# An antibody Fv against a YolD-like protein

The binder covered a helix and neighbouring loops of a YolD-like protein from Bacillales. This surface combined leucines and isoleucines around a glycine with tyrosines and acidic glutamates. All structures and binding effects described here were computed with a model, not measured.

Target sequence: MQKEENVKRIYPEARTGVINWIEQNFHDIEGFVCIFNLKDGTTQLVYDTYTYLEAIGLAEIAKNTIHVMTRNGEFVPKERE

Starting Fv: VH: QVQLQHSGGGLEQPGGSLRISCAASGFTYSNSFYSWVRQAPGKGLQWVSTIHSQVDLIHYADSVRGRFTVSRDTSKNMVYLQMNSLRVEDTALYYCVKLQRDDQFWGQGTLVTVSS VL: DIQMTQSPATLSVSPGETVTLSCRASQSVGRALAWYRHKAGQAPMILVSGASNRASGAPARFSGSGYGTEFTLTITSLQSEDFAVYYCLQPWDLSLTFGQGTKVEVK

Structure prediction before any mutation:
């Protein structure tokens, strides 16, 4: 029926890609919130914002963006290692 | 740089309804907020509500919860405050405030008077 | 909610004097502290944001300092337009709160 795309991933190694992107855009970044799942089952938050209000704003934008991506079929799940 | 233009306001009876609005212009951030702040005659400044400029993140002061509704039109850079079940104590000068980073930009305010 | 307490409530001073106003938060707001000058019938004028960043358009005679829970606004060489009410505001969280104000009046 439908053929699978032969190129489904935008970036083959997301960890290296995000590091490179941050380095290239370092001086343009005004603030951030990052949340990481760790292999030990814990979650790590790292952030740099002027206010708590800014931090929760970024979190809500992230949630909404992922919802839109899923609705539009644009979300690409990672593969198991 | 950010400018806020108020519209609406006026006189209403207790129990009535009124809608006020605020239009933003100038450079804005997608991660920004609008707040409504009011000042009753002879009183200090009182926060009313906050809404994110792009996503449904909304908060109300206890004194207006259930009676007032804040909303926005992202395409027009507009924020609205629908005030229902008005009370005399809602009489105030209402300010729209744009919050981005740690900056705040204020409109000129619009007067809402509630009296019988 | 984060309570903001200003002192003194009223300050009687002469033009040209230097004054210091205080604002205390009930819990840490980091640097998220703004100072406003408010004259009756006008929109509040922002003077300082981020505790110490003088706002664009604010006169150089205004300076702020503080971190966490204790903040001050210093006004050097008071001008006639500075006899007004001053508010501190925390934009740290969704529930913005203001101090009750400090009235600066002519002696």
């Amino acid at each position: 029926m439908q053929k699978e795309e032969n190129v489904k991933r935008i970036y083959p190694e997301a960890r290296t890609g995000v590091i490179n992107w941050i380095e290239q855009n370092f001086h343009d970044i005004e603030g951030f919130v990052c949340i990481f799942n760790l292999k030990d089952g814990t979650t790590q938050l790292v952030y740099d914002t002027y206010t708590y209000l800014e931090a929760i704003g970024l979190a809500e934008i992230a949630k909404n963006t992922i919802h839109v991506m899923t609705r539009n079929g644009e979300f690409v799940p990672k593969e198991r290692e | 740089q950010v400018q806020l233009q108020h519209s609406g306001g006026g006189l209403e009876q207790p129990g009535g309804s009124l809608r006020i609005s605020c239009a933003a212009s100038g450079f804005t951030y997608s991660n920004s907020f609008y707040s409504w702040v009011r000042q009753a005659p002879g009183k200090g400044l009182q926060w009313v509500s906050t809404i994110h400029s792009q996503v449904d993140l909304i908060h109300y002061a206890d004194s207006v919860r259930g009676r007032f509704t804040v909303s926005r039109d992202t395409s027009k850079n507009m924020v609205y405050l629908q005030m229902n079940s008005l009370r005399v104590e809602d009489t105030a000068l209402y300010y729209c405030v744009k919050l981005q980073r740690d900056d705040q930009f204020w409109g000129q305010g619009t007067l809402v008077t509630v009296s019988s | 909610d984060i309570q903001m307490t200003q002192s003194p409530a009223t300050l009687s001073v002469s033009p040209g004097e230097t004054v210091t106003l205080s604002c205390r938060a009930s819990q840490s707001v980091g640097r998220a502290l703004a100072w406003y000058r408010h004259k009756a019938g006008q929109a509040p004028m922002i003077l300082v944001s981020g505790a110490s960043n003088r706002a664009s358009g604010a006169p150089a005679r205004f300076s702020g300092s503080g971190y966490g829970t204790e903040f001050t606004l210093t006004i050097t060489s008071l001008q006639s337009e500075d006899f007004a009410v001053y508010y501190c505001l925390q934009p740290w969280d969704l529930s913005l709160t203001f101090g009750q104000g400090t009235k600066v009046e002519v002696k």

H: and L: mark the binder's heavy and light chains, and residues without a prefix belong to the target. Numbering is sequential along each chain and follows no antibody scheme. Each variant was built from and compared with the reference, the best design up to that point, beginning with the starting Fv.

## 1. H:Asn31Phe, H:His52Gly

H:Asn31 in CDR-H1 hydrogen-bonded to the Glu54 backbone and lay against Gly57, Leu58 and Ile61 on the helix. H:His52 in CDR-H2 also touched Ile61. Compared with the reference, the variant was predicted to bind more weakly and was dropped.

The phenylalanine covered the same patch without the hydrogen bond, and the glycine made no lasting contact. H:Phe33 lost Gly57 and H:Val55 lost Asn64. These losses probably outweighed a new hydrogen bond from the H:Arg101 backbone to Glu54.

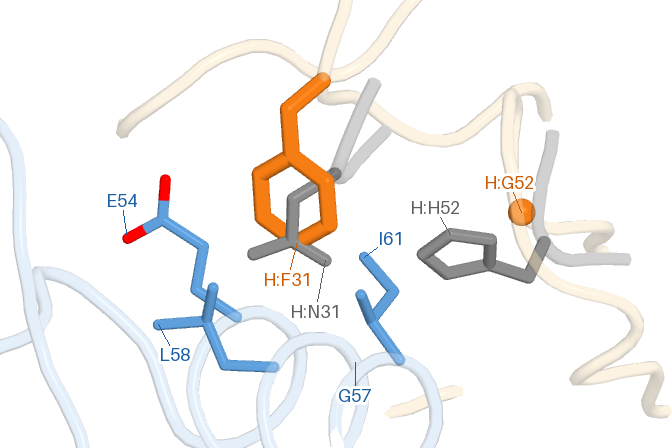
H:Asn31Phe and H:His52Gly beside Glu54, Gly57, Leu58 and Ile61, with old side chains gray, new ones orange and target residues blue. Dashes in these pictures mark polar contacts in a single prediction; only those that persist from model to model count as bonds in the text.

## 2. H:Asn31Ala, H:Arg101Asp, L:Leu94Phe

H:Asn31 bonded to the helix backbone, while H:Arg101 in CDR-H3 touched Tyr50 and formed a salt bridge with Glu30. L:Leu94 in CDR-L3 met Leu53 and Ile56. When introduced into the reference, these mutations greatly impaired predicted binding.

The model could not place the variant reliably. Repulsion between the new aspartate and Glu30 may have contributed.

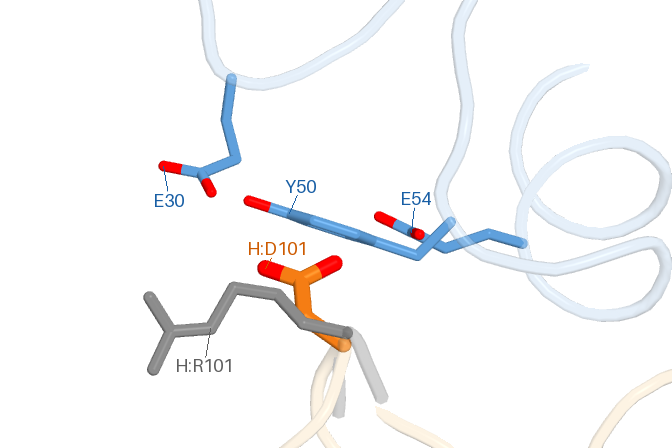
H:Arg101Asp near Glu30, Tyr50 and Glu54, overlaid on the reference pose.

## 3. H:Asn31Met, H:Val55Tyr

H:Asn31 and H:Val55 both touched Ile61, with the CDR-H2 valine also reaching Glu60 and Asn64. Per the model, this pair probably impaired recognition severely.

No dependable binding geometry emerged. Methionine lacks the amide that bonded to Glu54, and tyrosine may have been too bulky for the valine's place.

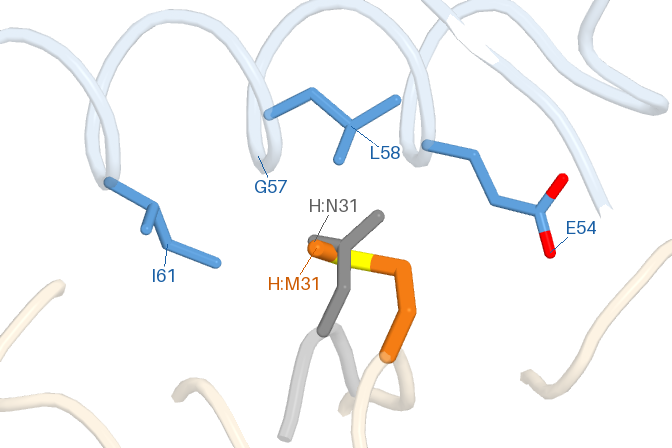
H:Asn31Met beside Glu54, Gly57, Leu58 and Ile61.

## 4. H:Phe33Asp, H:Asp102Gln, L:Leu94Gly

H:Phe33 in CDR-H1 rested on Leu53 and Gly57, H:Asp102 in CDR-H3 on Tyr50, and L:Leu94 on Leu53 and Ile56. With these mutations, the modelled complex seemed far more loosely bound.

Its arrangement was uncertain. Exchanging hydrophobic neighbours of Leu53 for a charge and a glycine plausibly left that residue poorly covered.

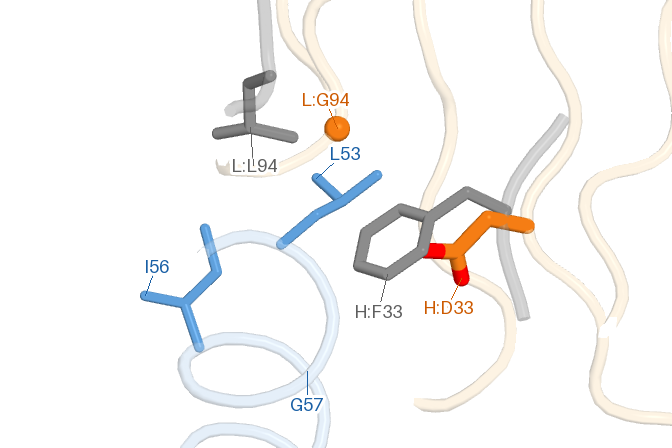
H:Phe33Asp and L:Leu94Gly near Leu53, Ile56 and Gly57, overlaid on the reference pose.

## 5. H:Asn31Glu, H:Phe33Leu, L:Leu94Trp

H:Asn31 held the Glu54 backbone, while H:Phe33 and L:Leu94 shared Leu53. Against the reference, this variant was predicted to bind much more weakly.

New contacts could not be assigned with confidence. An added acid near Glu54 and reshaped packing around Leu53 were both possible causes.

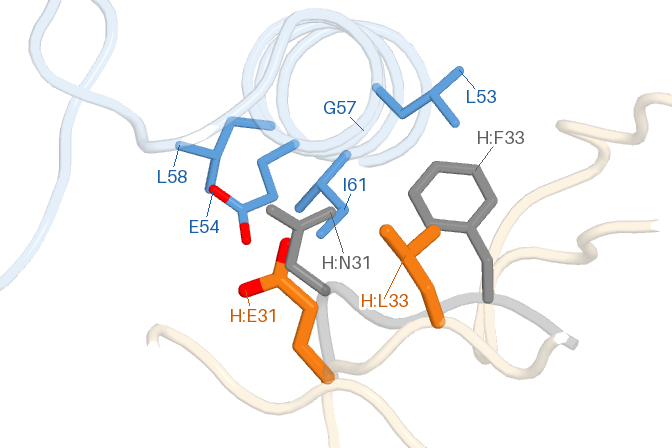
H:Asn31Glu and H:Phe33Leu with Leu53, Glu54, Gly57, Leu58 and Ile61.

## 6. H:Asn31Ile, L:Pro91Ser, L:Trp92Lys

H:Asn31 sat on the helix, and L:Pro91 in CDR-L3 only grazed Thr51 and Leu53. L:Trp92 touched Thr51 and Tyr52 and made backbone-to-backbone hydrogen bonds with Tyr52 and Leu53. Introduced together, the mutations sharply reduced predicted binding.

The Fv had no well-defined placement. Besides the loss of the asparagine's amide, removing the rigid proline may have loosened CDR-L3.

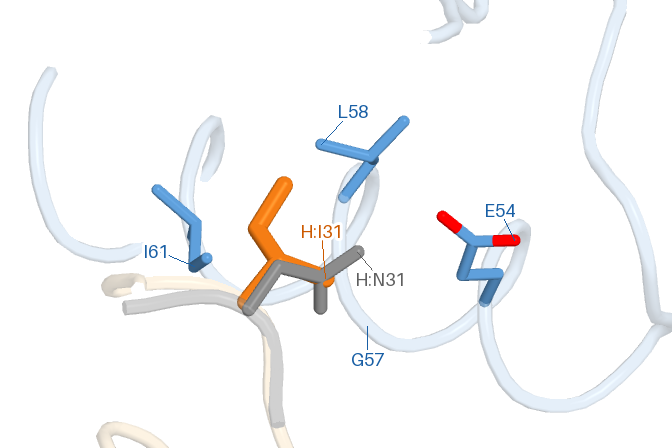
H:Asn31Ile near Glu54, Gly57, Leu58 and Ile61, overlaid on the reference pose.

## 7. H:Asn31Phe, H:Arg101Gly, H:Asp103Phe

H:Asn31 bonded to Glu54 and H:Arg101 paired with Glu30, whereas H:Asp103 in CDR-H3 had no persistent target contact. According to the model, recognition probably suffered greatly.

The pose was unreliable. Giving up both a hydrogen bond and a salt bridge could account for the result, though neither loss was isolated.

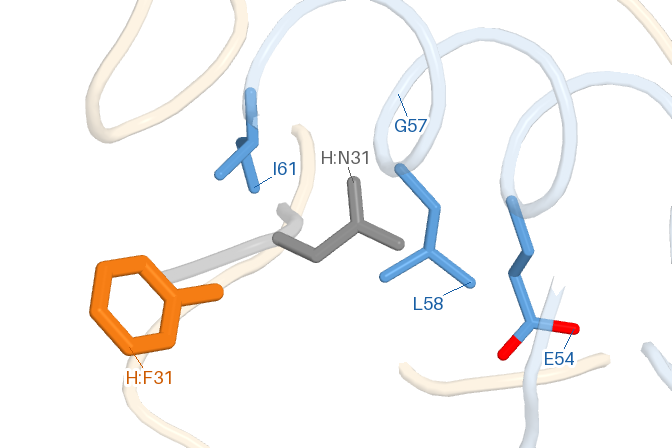
H:Asn31Phe beside Glu54, Gly57, Leu58 and Ile61.

## 8. H:Phe33Tyr, H:Asp102Lys

H:Phe33 covered Leu53 and Gly57, and H:Asp102 leaned on Tyr50. With both mutated, the modelled complex seemed about as tightly bound, so the reference was retained.

The tyrosine stayed on Leu53 and hydrogen-bonded to the backbone of Leu53 and Gly57. The lysine still met Tyr50, but L:Asp93 lost Tyr52. The new bonds may only have repaid the cost of burying a hydroxyl, and the Tyr50 contact apparently needed no negative charge.

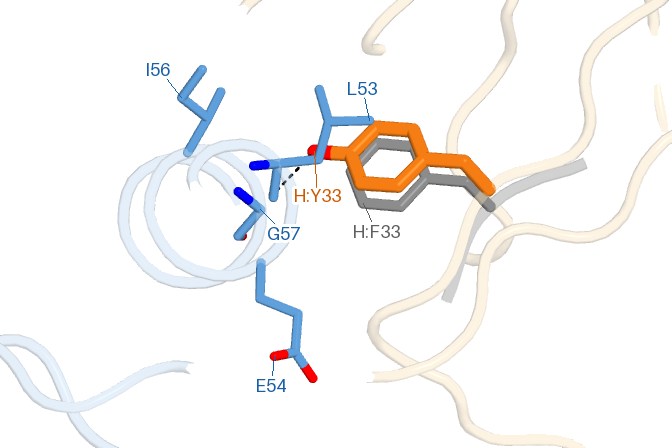
H:Phe33Tyr with Leu53, Glu54, Ile56 and Gly57.

## 9. H:Asn31Phe, L:Asp93Gly

H:Asn31 bonded to the Glu54 backbone, and L:Asp93 in CDR-L3 lay against Tyr52. Relative to the reference, predicted binding was far weaker.

No trustworthy pose was found. The missing amide and a more flexible CDR-L3 may both have played a part.

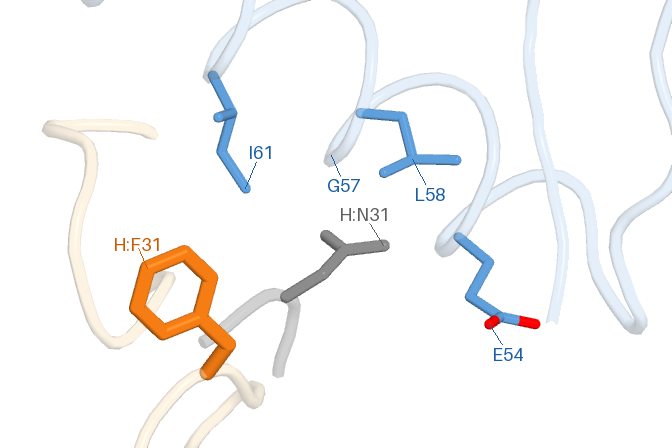
H:Asn31Phe near Glu54, Gly57, Leu58 and Ile61, overlaid on the reference pose.

## 10. H:Phe33His, H:Asp102Gln

H:Phe33 contacted Leu53 and Gly57, and H:Asp102 contacted Tyr50. In this binder, the pair of mutations was predicted to impair binding severely.

The geometry was unresolved. Histidine is smaller and more polar than phenylalanine and may have covered Leu53 poorly, although the glutamine could share the blame.

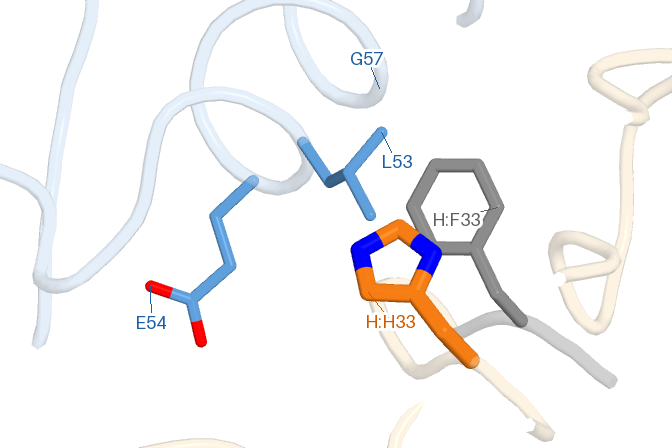
H:Phe33His beside Leu53, Glu54 and Gly57.

## 11. H:Asp102Tyr, L:Leu94Val

H:Asp102 touched Tyr50 in the loop before the helix, and L:Leu94 touched Leu53 and Ile56. Per the model, these mutations probably enhanced recognition, and both were carried into the new reference.

H:Tyr102 reached Thr51 as well as Tyr50, and the H:Arg101 backbone gained a hydrogen bond to Glu54. The shorter L:Val94 kept only Leu53. Broader coverage of the loop by the aromatic ring was a likely benefit, but neither mutation was tested alone.

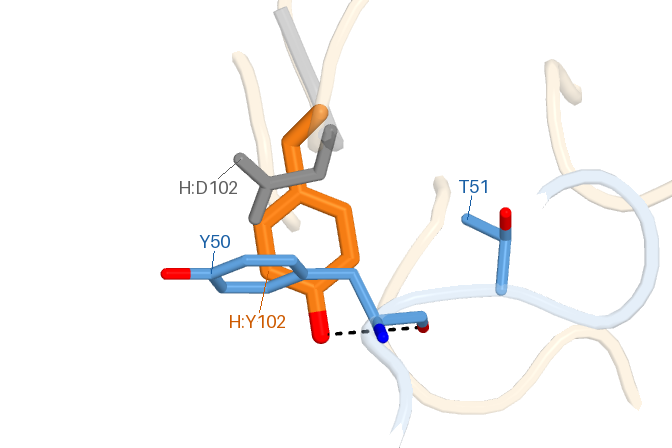
H:Asp102Tyr with Tyr50 and Thr51.

## 12. H:Asn31Lys, H:Phe33Tyr, H:Arg101Met

H:Asn31 and H:Phe33 lined the helix, while H:Arg101 engaged Glu30, Tyr50 and Glu54. With these mutations, the computed complex seemed much more loosely bound.

H:Lys31 retained only Ile61. H:Met101 still touched Glu30 and Tyr50, without the salt bridge or the Glu54 bond. H:Tyr33 made the same bonds as in variant 8, suggesting that the damage arose at the other positions.

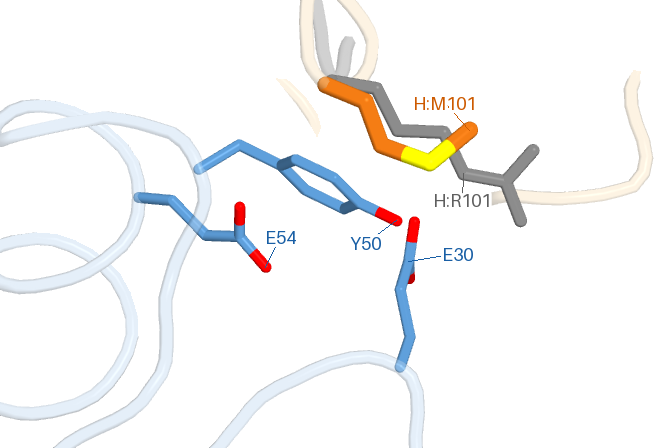
H:Arg101Met beside Glu30, Tyr50 and Glu54.

## 13. H:Ser30Arg, H:Tyr102Arg, L:Asp93Gly

H:Ser30 in CDR-H1 brushed Ile61, H:Tyr102 covered Tyr50 and Thr51, and L:Asp93 met Tyr52. The variant was predicted to bind far more weakly than the reference.

H:Arg30 and L:Gly93 made only glancing contacts, and H:Arg102 lost Thr51. The hydrogen bonds from H:Arg101 to Glu54 and from L:Trp92 to Leu53 also disappeared, so both CDR3 loops probably sat less well.

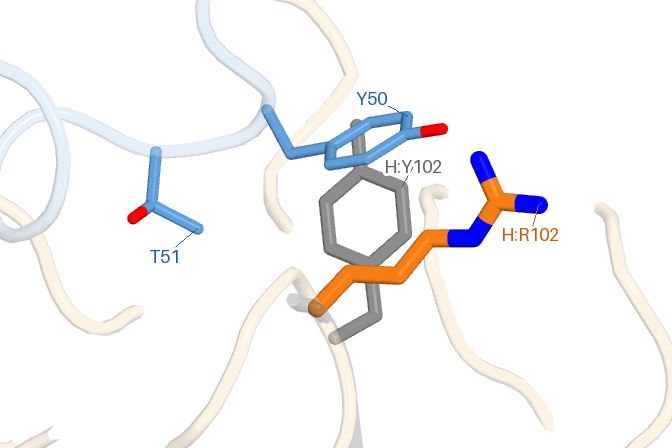
H:Tyr102Arg with Tyr50 and Thr51.

## 14. H:Ser30Asp, H:Arg101Lys, L:Trp92Asn

H:Ser30 grazed Ile61, and H:Arg101 engaged Glu30, Tyr50 and Glu54. L:Trp92 lay on Thr51 and Tyr52, its backbone now bonded only to that of Leu53. When introduced, the mutations improved predicted binding, and all were carried into the new reference.

H:Asp30 remained peripheral, and H:Lys101 preserved the arginine's interactions. L:Asn92 gave up the ring's packing but bonded backbone to backbone with Tyr52 and Leu53, while its side chain bonded to the Tyr52 backbone. This polar fit may explain the gain, though the mutations were not separated.

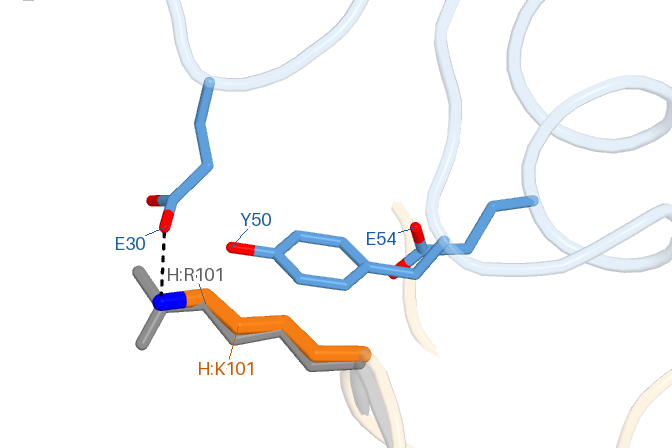
H:Arg101Lys beside Glu30, Tyr50 and Glu54.

## 15. H:Phe33Met, H:Lys101Arg, L:Asn92Gly

H:Phe33 covered Leu53 and Gly57, H:Lys101 paired with Glu30, and L:Asn92 held the backbone at the start of the helix. By the model's estimate, recognition was probably much poorer.

The placement was too uncertain to interpret. Arginine had served in earlier references, so losing the aromatic ring or the amide seemed the likelier cause.

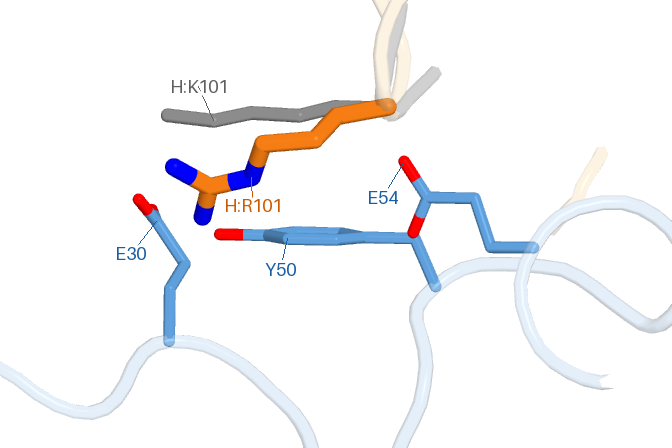
H:Lys101Arg near Glu30, Tyr50 and Glu54, overlaid on the reference pose.

## 16. H:Asn31Ala, H:Lys101Phe

H:Asn31 bonded to Glu54 and touched Gly57, Leu58 and Ile61, while H:Lys101 formed the Glu30 salt bridge. With this pair, the modelled complex appeared far more loosely bound.

The alanine merely brushed Ile61. The phenylalanine kept the lysine's packing and backbone hydrogen bond but lost the salt bridge. The weakened hold on the helix probably mattered, perhaps along with the missing charge.

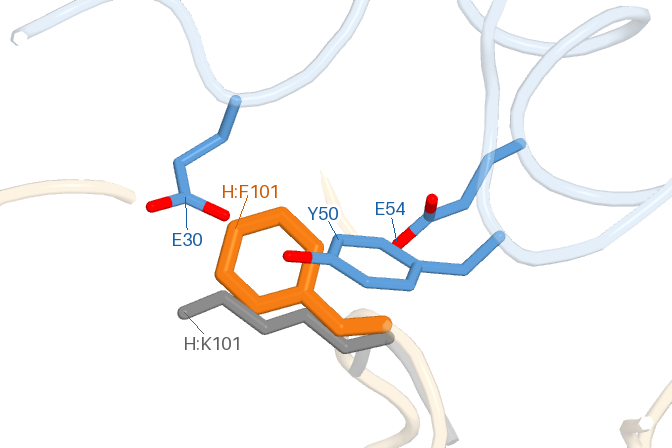
H:Lys101Phe with Glu30, Tyr50 and Glu54.

## 17. H:Leu57Tyr, H:Lys101Leu, L:Asn92Trp

H:Leu57 in CDR-H2 rested on Ile56 and Glu60, H:Lys101 paired with Glu30, and L:Asn92 bonded to Tyr52 and Leu53. Set against the reference, the variant had much weaker predicted binding.

The model settled on no clear pose. Tryptophan had been accommodated earlier, so crowding by H:Tyr57 or a nonpolar leucine beside Glu30 may have cost more.

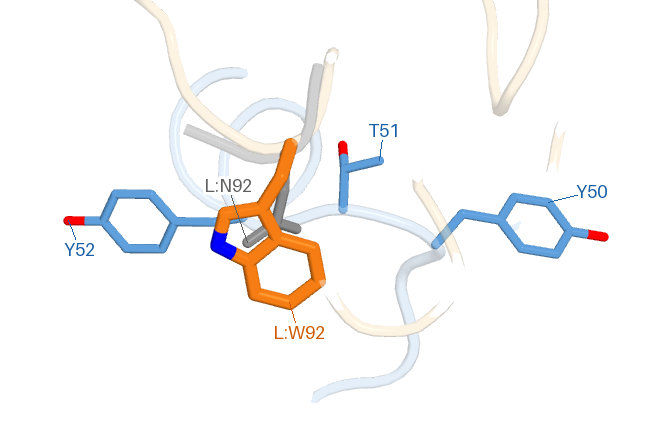
L:Asn92Trp beside Tyr50, Thr51 and Tyr52.

## 18. H:Asp30Tyr, H:Lys101Tyr

H:Asp30 scarcely reached Ile61, and H:Lys101 engaged Glu30, Tyr50 and Glu54. Introducing these mutations had essentially no effect on predicted binding, and the reference stood.

H:Tyr30 settled against Ile61. H:Tyr101 lay against Glu30, Tyr50 and Glu54 without the salt bridge or backbone hydrogen bond. Added packing may have offset those polar losses.

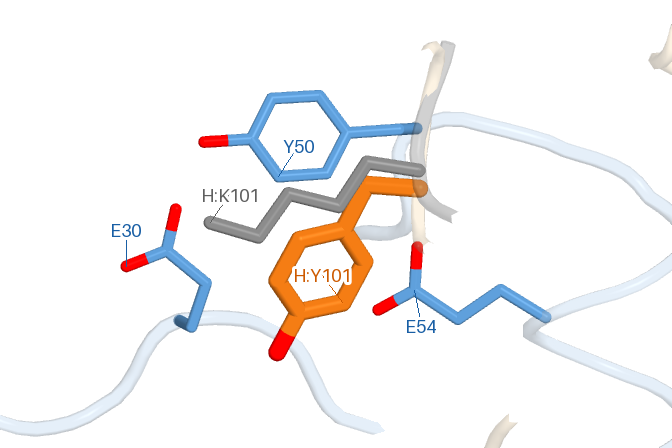
H:Lys101Tyr with Glu30, Tyr50 and Glu54.

## Final design

Variant 14 was the best overall, carrying H:Ser30Asp, H:Arg101Lys, H:Asp102Tyr, L:Trp92Asn and L:Leu94Val. It was predicted to bind far better than the starting Fv, with moderate confidence in the modelled interface.

Final Fv: VH: QVQLQHSGGGLEQPGGSLRISCAASGFTYDNSFYSWVRQAPGKGLQWVSTIHSQVDLIHYADSVRGRFTVSRDTSKNMVYLQMNSLRVEDTALYYCVKLQKYDQFWGQGTLVTVSS VL: DIQMTQSPATLSVSPGETVTLSCRASQSVGRALAWYRHKAGQAPMILVSGASNRASGAPARFSGSGYGTEFTLTITSLQSEDFAVYYCLQPNDVSLTFGQGTKVEVK

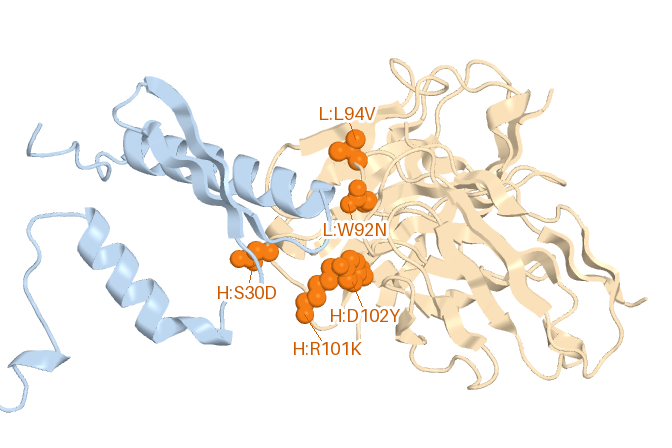
The whole final complex, with the target pale blue, the binder pale orange and side chains that differ from the start as orange spheres.

## What the predictions favored

Mutations always came in groups, so the preferences at single positions are inferences. Along the helix, the predictions favored asparagine at H:31, bonded to the Glu54 backbone, and phenylalanine or tyrosine at H:33 over Leu53. H:His52, H:Val55 and H:Leu57 covered the stretch from Ile56 to Asn64 and were best left alone. At the start of the helix, the best design used a hydrogen-bonding asparagine at L:92 and a compact hydrophobic valine at L:94.

Against the loops, the predictions favored tyrosine at H:102, spanning Tyr50 and Thr51, and lysine or arginine at H:101, facing Glu30. That charge was not indispensable, since H:Tyr101 fared about as well when accompanied by H:Tyr30.

The changes to avoid were those seen only with weaker predicted binding: any tested replacement of H:Asn31, an acid facing Glu30, aspartate, histidine or an aliphatic side chain at H:33, and glycine at L:92, L:93 or L:94.